Engineer: What is the target?

Analyst: A CHAP domain-containing protein from Eubacteriales, possibly just one domain of it. The nanobody's site consists mostly of loops. All structures and outcomes here are computed, with no experimental check.

Engineer: The target sequence is MRKRSAEDLLKVLRSWVGYGRSNGKQKIIIDIYNKDDPTHLPRGYKVQYGDSYCDTTVSAAAIKAAMKDLIGKECGVDEHVKIFKKMGIWQEDGTIVPKAGYPIVYSWRKAVQPNDAYSDHIGVIESVKNGTIVAIEGNLGGEVKRRSIPVGWGYIRGYAIPKYESDAGQSSGESNNGGKTESGSTKLSKKSKWIGVVTVNSVLNVRKWAGIEYDKLVSKPELKNNDPVHVCDTIYDSNDEPWYYIYLDKADYGFSSNIYGFVKAEYIRKQ

The starting nanobody, numbered sequentially rather than by an antibody scheme, is EVQLVESGGGVVQPGGSLRLSCVASRISIRLIDMAWYRQTPGNQRDWLATIYGSGTTSYADSVKGRFTVSRDNAKNTVYLQMNSLRPEDTALYYCRDQNSRYWGQGTLVTVSS

This is the structural model for those sequences.
């Protein structure tokens, strides 16, 4: 008998990326949920095609992957957390380094750790690289999409840790076992590896984190063509595109200290 | 405790317009997907429209082109502008924090000549 793994769940979720209300394909996900044991739906509720379907997506993926016993079935995030607690797999700590296949639960009610507020949204961890989580989430703006966020992001309530039967599909770069993580894999290097030069026609935005959805730095929001940067580390955004963690040398820019930020890697050439 | 209060319901003739409001308290709606549902006697609540935290909107086919959902995050308020109203739009209208079990108390809309 083949052992069930995080990769089995993630294959289902990946096949649904791009499904959404705009193309009507979220109905496929909702139908899987509703057709599974339809006389015993959680709380007797049949999910409507217009409902929020973030948790329905997690449950439908578990159903399709034959993992309902490992993940549970619900369409309400806070109700699903109760199931995770009853199953003994809930981790009420948004600061841990997760592994691929963990359900991630958010609360928008609180922006700082520790965050134990009412559960608003759920997804499944696809990968963790260089302190960046990539999760696959249903109903992200009405679509099944990836989200890129930092480990320990203040909106994370916690994780479910399903009892997968093998470790296939789980990242080896950020954690070596289920009980402990190497905290060094959550830290960006601040040490200059090489000097790059900005290559743009107009300006290059410098951001507080890797991704266009993150605010620009207040102290130095933009760089010009030919500006020098110290490239320290590489992080990938939710579209799997590389960003450099950089610093701006205080002597080059006239600041009292080095200024750290994030830029799209494509606009930096090696000096 | 989170509280959602709908208002703006009333009696209107066919072809008329109403604007519903939903004021949230004890929660910022800025990042929250908010939705409107309606319920007729003997039926489940039906989804009408969603406004996502991003500002993107989505509508049920039955109301596309007639209803518009919007939000004012500074007032912590969601609106439903209803135009070209029909007798079949008569219902109790609810707003919802779409990711929670919490519903508003409802506001009655009656479309009758």
């Amino acid at each position: 008998m083949r052992k069930r793994s995080a990769e089995d769940l993630l294959k289902v979720l990946r096949s649904w990326v791009g499904y959404g209300r705009s193309n009507g394909k979220q109905k496929i996900i909702i139908d899987i949920y509703n057709k599974d044991d339809p006389t015993h739906l959680p709380r007797g509720y049949k999910v409507q095609y217009g409902d929020s379907y973030c948790d329905t997506t997690v449950s439908a993926a578990a159903i399709k992957a034959a993992m309902k016993d490992l993940i549970g079935k619900e369409c309400g995030v806070d109700e699903h957390v109760k199931i995770f607690k009853k199953m003994g797999i809930w981790q009420e700590d948004g600061t841990i380094v997760p592994k691929a296949g963990y359900p991630i639960v958010y609360s928008w009610r609180k922006a700082v750790q520790p965050n134990d507020a009412y559960s608003d949204h759920i997804g499944v961890i696809e990968s963790v690289k260089n302190g960046t989580i990539v999760a696959i989430e249903g109903n992200l703006g009405g679509e099944v999409k990836r989200r890129s966020i930092p480990v320990g992001w203040g909106y994370i309530r916690g994780y479910a840790i399903p009892k997968y039967e093998s470790d296939a599909g789980q990242s080896s770069g950020e954690s070596n076992n289920g009980g402990k993580t190497e905290s060094g894999s959550t830290k960006l290097s601040k040490k200059s590896k090489w000097i790059g030069v900005v290559t743009v026609n107009s300006v290059l935005n410098v951001r507080k984190w890797a991704g266009i959805e993150y605010d620009k730095l207040v102290s130095k929001p933009e760089l010009k063509n030919n500006d020098p940067v110290h490239v320290c580390d590489t992080i990938y955004d939710s579209n799997d595109e590389p960003w450099y963690y950089i610093y701006l040398d205080k002597a080059d820019y006239g600041f009292s200290s080095n200024i750290y930020g994030f830029v799209k890697a494509e606009y930096i050439r090696k000096q | 405790e989170v509280q959602l209060v709908e208002s703006g319901g009333g009696v209107v003739q066919p072809g008329g317009s109403l604007r519903l409001s939903c004021v949230a308290s004890r929660i910022s709606i800025r990042l929250i997907d908010m939705a409107w549902y309606r319920q007729t006697p003997g039926n489940q609540r039906d989804w009408l429209a969603t406004i996502y935290g991003s500002g993107t909107t989505s509508y049920a086919d039955s109301v596309k082109g007639r209803f518009t959902v919007s939000r004012d995050n500074a007032k912590n308020t969601v609106y439903l502008q209803m135009n070209s109203l029909r007798p079949e739009d008569t219902a109790l209208y609810y707003c919802r924090d779409q990711n929670s079990r919490y519903w508003g108390q409802g506001t009655l809309v009656t479309v009758s000549s």

What does replacing the binder's leucine 31 with isoleucine, in CDR1, do?

Analyst: Predicted binding is reduced. Leu31 rests against target Trp108 and Tyr155, while isoleucine keeps only Trp108, perhaps because it branches nearer the backbone. Binder Tyr52 also loses its hydrogen bond to target Asn139.

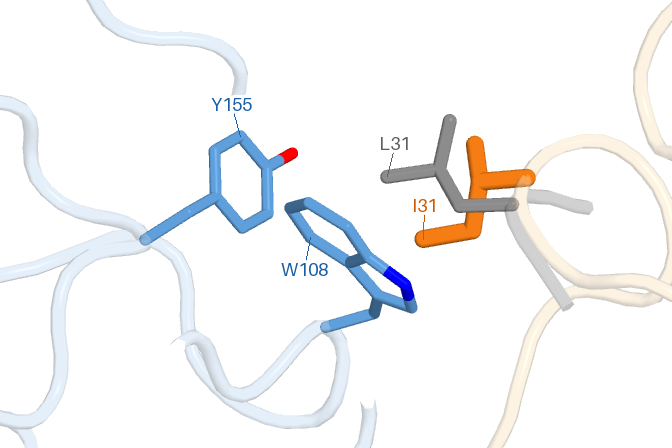
Leucine 31 to isoleucine near Trp108 and Tyr155, with the old side chain gray, the new orange and target residues blue. In every panel, a dashed line is a polar contact in that particular model; only those that persist from model to model count as bonds in the text.

Engineer: What about leucine 31 to tyrosine, serine 58 to lysine and asparagine 99 to glutamate?

Analyst: The calculation strongly disfavors them and finds no reliable pose. Asn99 in CDR3 hydrogen-bonds to target Ser52 and the backbone of Asp120. Glutamate might repel that aspartate, though any of these replacements could be responsible.

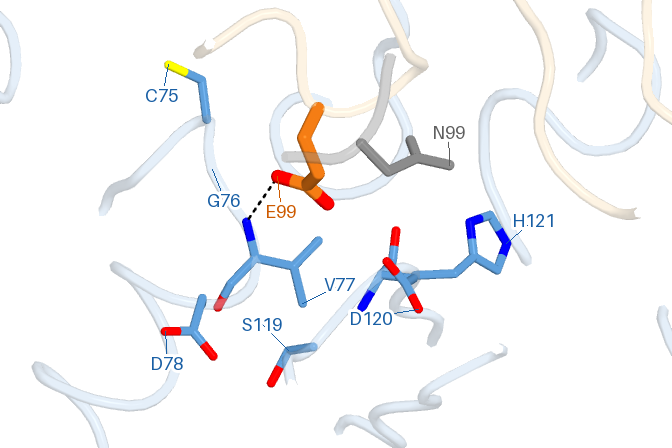
Asparagine 99 to glutamate, with target Ser119, Asp120 and His121.

Engineer: And glutamine 98 to glutamate, in CDR3?

Analyst: Predicted binding is improved, making this the parent. Gln98 hydrogen-bonds to the target's Gly50 backbone and lies against Ser52; glutamate only grazes them. Framework hydrogen bonds to target Gln48 and Asp51 disappear, while binder Ile32, Asp33 and Trp47 gain contacts with target Arg109, Asn139 and Arg21, respectively. The benefit may come from this rearrangement, since Glu98's own contacts don't explain it.

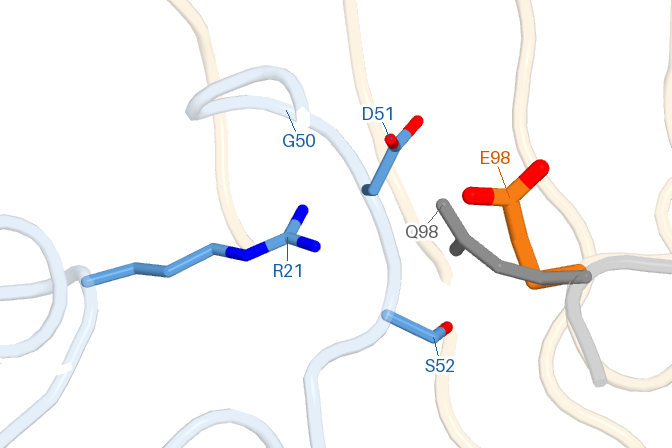
Glutamine 98 to glutamate beside target Gly50, Asp51 and Ser52.

Engineer: How about isoleucine 27 to glutamate, isoleucine 32 to tryptophan and serine 58 to glutamate?

Analyst: This is a much poorer predicted binder. Glu58 gains a salt bridge with target Arg21, Glu27 still only brushes Arg109, and Trp32 retains packing on Trp108 and Arg109. However, the binder's Asp33, Trp47 and Asn99 lose contacts, possibly to accommodate the bulky tryptophan.

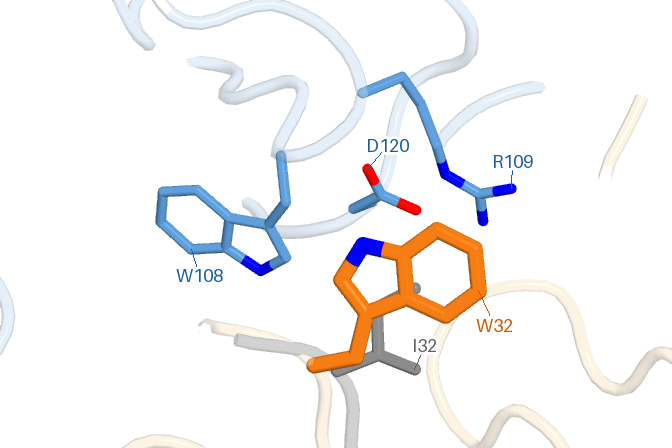
Isoleucine 32 to tryptophan, with target Trp108, Arg109 and Asp120.

Engineer: Aspartate 33 to asparagine, tyrosine 52 to aspartate and glutamate 98 to arginine?

Analyst: Predicted binding falls sharply, leaving the pose uncertain. In the parent, Asp33 bonds to target Asn139, and CDR2's Tyr52 hydrogen-bonds to Arg21 while covering Gly141 and Gly142. Losing that ring may matter, but the charge changes aren't separated from it.

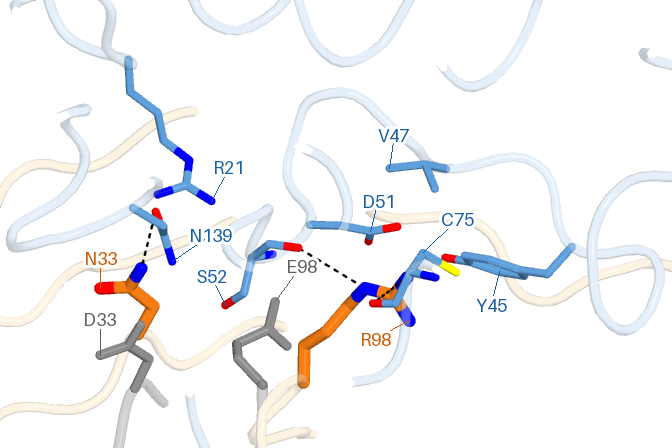
Glutamate 98 to arginine and aspartate 33 to asparagine, with target Asp51, Ser52 and Asn139.

Engineer: What happens with asparagine 99 to glutamine alone?

Analyst: It is expected to hurt badly, and no dependable pose emerges. Asn99 nestles against target Asp120 and hydrogen-bonds to it. Glutamine offers the same amide one carbon farther out, suggesting that length is critical.

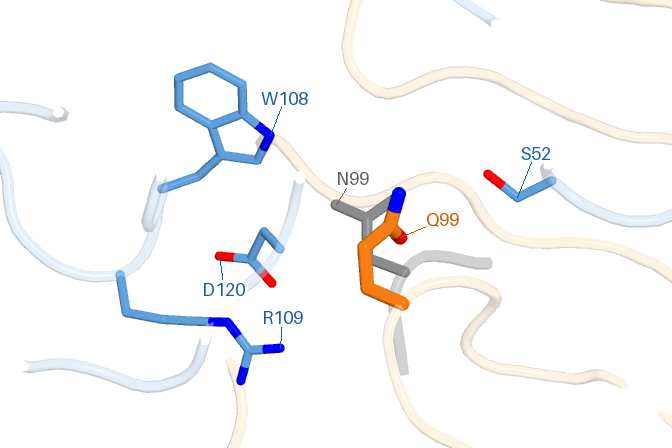
Asparagine 99 to glutamine near target Arg109 and Asp120.

Engineer: Serine 54 to methionine, arginine 96 to threonine and arginine 101 to valine?

Analyst: They are heavily disfavored, with the binder's placement unresolved. Ser54 only skims target Gly141, but Arg96 pairs with Asp51, and Arg101 contacts Tyr45 and the Cys75 backbone. The shorter, neutral replacements probably cannot supply those arginine interactions.

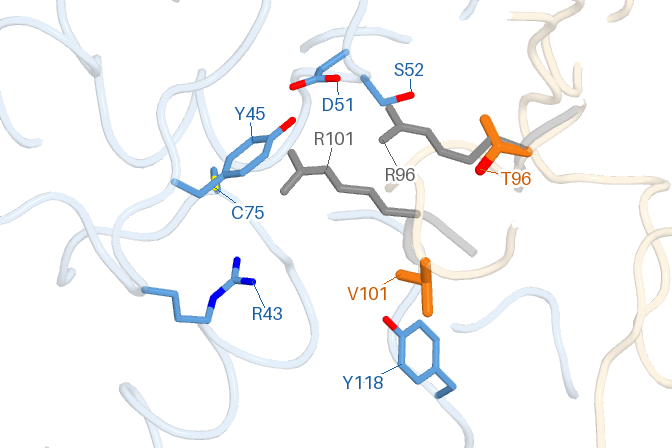
Arginine 101 to valine and arginine 96 to threonine, laid onto the parent's pose, with target Tyr45, Asp51 and Cys75.

Engineer: And aspartate 97 to proline?

Analyst: Predicted binding is greatly reduced, without a trustworthy pose. Asp97 forms a salt bridge with target Arg109. Proline removes the charge and constrains the CDR3 backbone, and either could be costly.

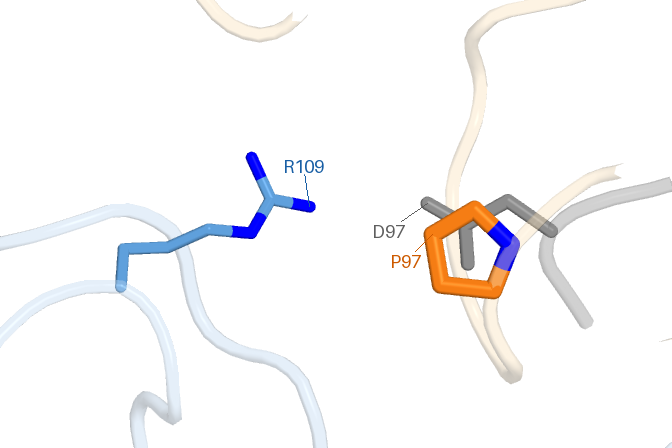
Aspartate 97 to proline, with target Arg109.

Engineer: What does serine 100 to glycine do?

Analyst: It makes a far poorer predicted binder. Ser100 sits against target Tyr118, whereas glycine merely brushes Arg109 and Asp120. Binder Ile32, Asp33 and Asn99 also lose contacts, so added flexibility may unsettle CDR3 and its neighbors.

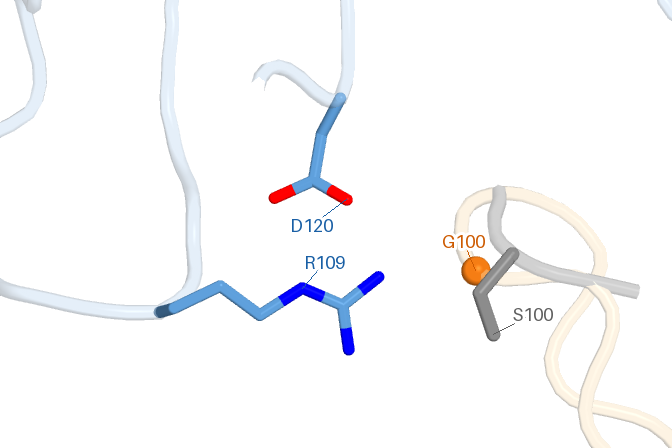
Serine 100 to glycine, with the old binder laid onto the new pose, near target Arg109 and Asp120.

Engineer: Isoleucine 32 to glutamate, tyrosine 52 to phenylalanine and glutamate 98 to threonine?

Analyst: The calculation strongly disfavors this design and cannot place it confidently. Phenylalanine lacks the hydroxyl for bonding to target Arg21, and Glu32 puts charge where isoleucine meets Trp108. Both are plausible costs, though neither is isolated.

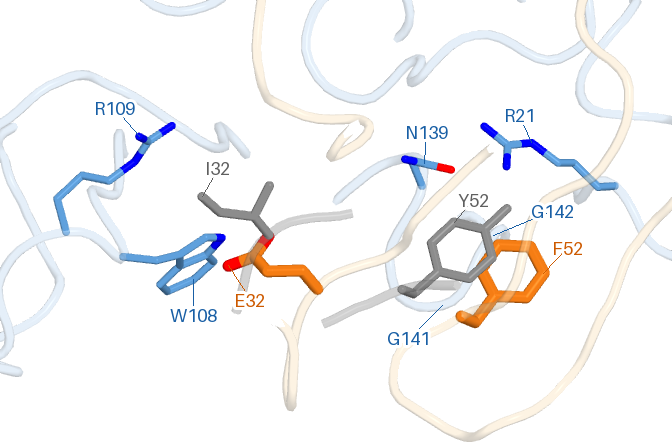
Tyrosine 52 to phenylalanine and isoleucine 32 to glutamate, with target Arg21, Trp108 and Arg109.

Engineer: How about arginine 96 to tyrosine, asparagine 99 to arginine and serine 100 to leucine?

Analyst: These are expected to hurt considerably, and the pose is unreliable. Tyrosine cannot keep the salt bridge to target Asp51, while the larger residues at 99 and 100 may crowd Asp120 and Tyr118.

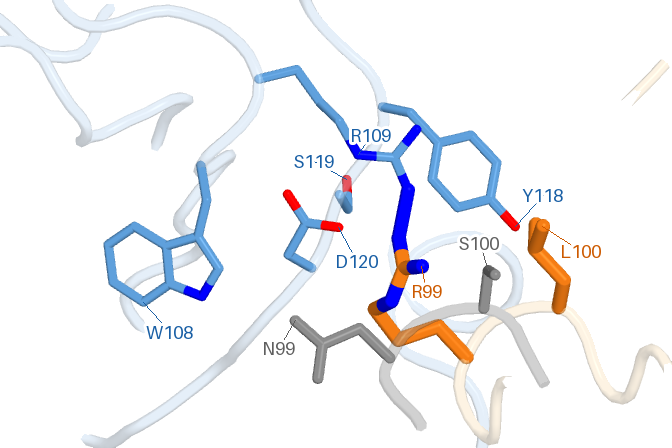
Asparagine 99 to arginine and serine 100 to leucine, with target Tyr118 and Asp120.

Engineer: Tyrosine 52 to asparagine, threonine 56 to proline and serine 100 to isoleucine?

Analyst: Predicted binding drops steeply, with no convincing pose. The ring covering target Gly141 and Gly142 is gone, proline may distort CDR2 near Gly141, and isoleucine adds bulk beside Tyr118. Their separate effects are unknown.

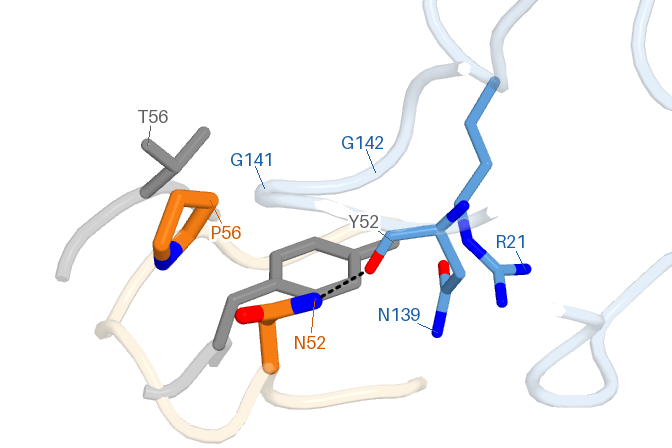
Tyrosine 52 to asparagine and threonine 56 to proline, with target Arg21, Gly141 and Gly142.

Engineer: Isoleucine 27 to tryptophan, serine 54 to aspartate and serine 58 to aspartate?

Analyst: This is a much better predicted binder and becomes the parent. Trp27 lays its broad ring against target Arg109, which isoleucine only grazed. Asp54 forms a salt bridge with Lys145, while Asp58, like serine, hardly reaches Arg21. Binder Asn99 regains its bond to the Asp120 backbone, although Asp33, Trp47 and Arg96 lose contacts. Trp27 and Asp54 look the likeliest contributors, but neither is assessed alone.

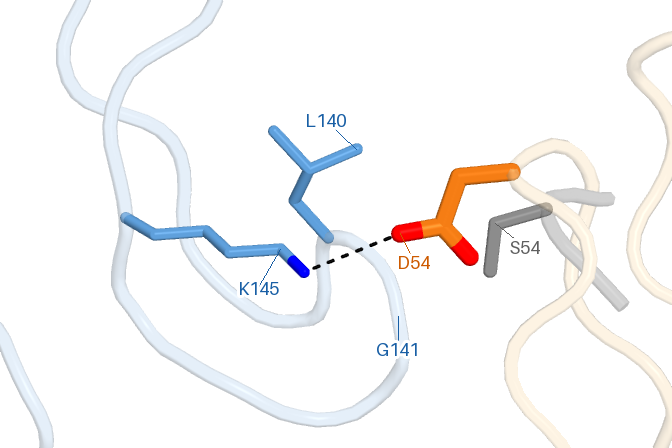
Serine 54 to aspartate, with target Leu140, Gly141 and Lys145.

Engineer: And isoleucine 32 to tyrosine?

Analyst: Predicted binding is reduced. Tyrosine keeps target Trp108 and adds a hydrogen bond to Asp120, but stops packing against Arg109, which also loses its salt bridge with binder Asp97. Holding that arginine seems worth more than the new bond.

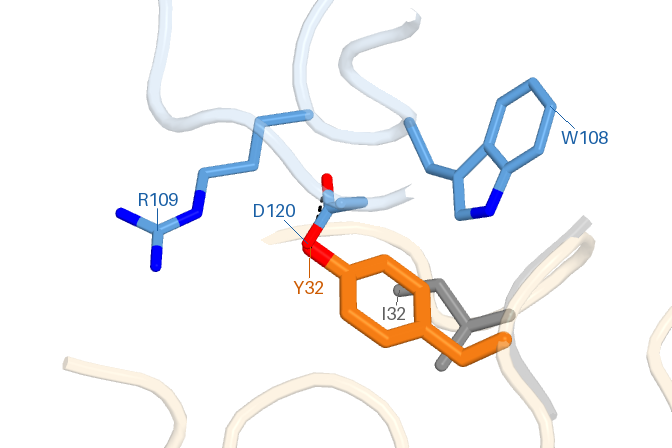
Isoleucine 32 to tyrosine among target Trp108, Arg109 and Asp120.

Engineer: Arginine 30 to serine, isoleucine 32 to leucine and aspartate 54 to serine?

Analyst: The calculation strongly disfavors them, and the pose shifts. Leu32 still meets target Trp108 and Arg109, but the serines give up Arg30's hydrogen bond to Tyr155 and Asp54's pairing with Lys145. Losing these anchors may explain the movement.

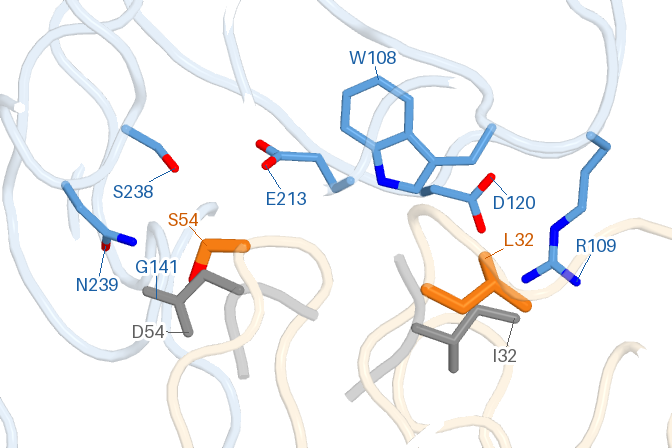
Isoleucine 32 to leucine and aspartate 54 to serine, with target Trp108, Arg109 and Gly141.

Engineer: Which design is best overall?

Analyst: The one carrying Trp27, Asp54, Asp58 and Glu98, with a confidently modelled interface and far better predicted binding than the start. Its sequence is EVQLVESGGGVVQPGGSLRLSCVASRWSIRLIDMAWYRQTPGNQRDWLATIYGDGTTDYADSVKGRFTVSRDNAKNTVYLQMNSLRPEDTALYYCRDENSRYWGQGTLVTVSS

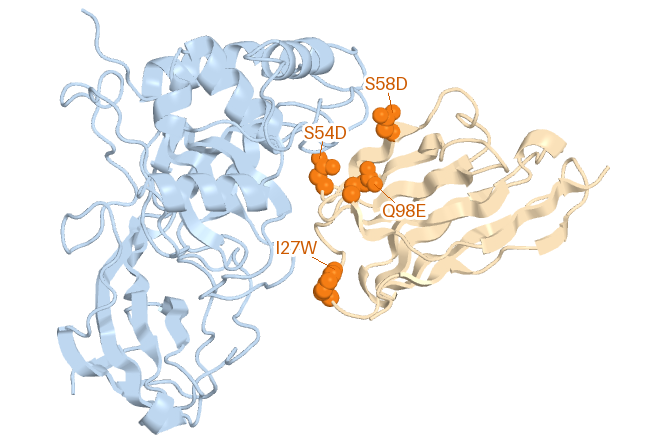
The final complex, target pale blue and binder pale orange, with side chains that differ from the start as orange spheres.

Engineer: What does this target want from a binder?

Analyst: The predictions favor aliphatic Leu31 and Ile32 against target Trp108, with Arg30 bonding to Tyr155, and target Arg109 held by aromatic Trp27, Ile32 and acidic Asp97. In CDR2, they favor tyrosine at 52 for target Arg21 and the glycine pair, and an acid at 54 for Lys145. In CDR3, they favor glutamate at 98, a short amide at 99 against target Asp120, and serine at 100 against Tyr118.

They argue against isoleucine at 31, aromatics at 32, proline at 97, longer side chains at 99 and glycine at 100. Preferences seen only in combined replacements, including those at 27, 30, 52 and 54, remain less certain.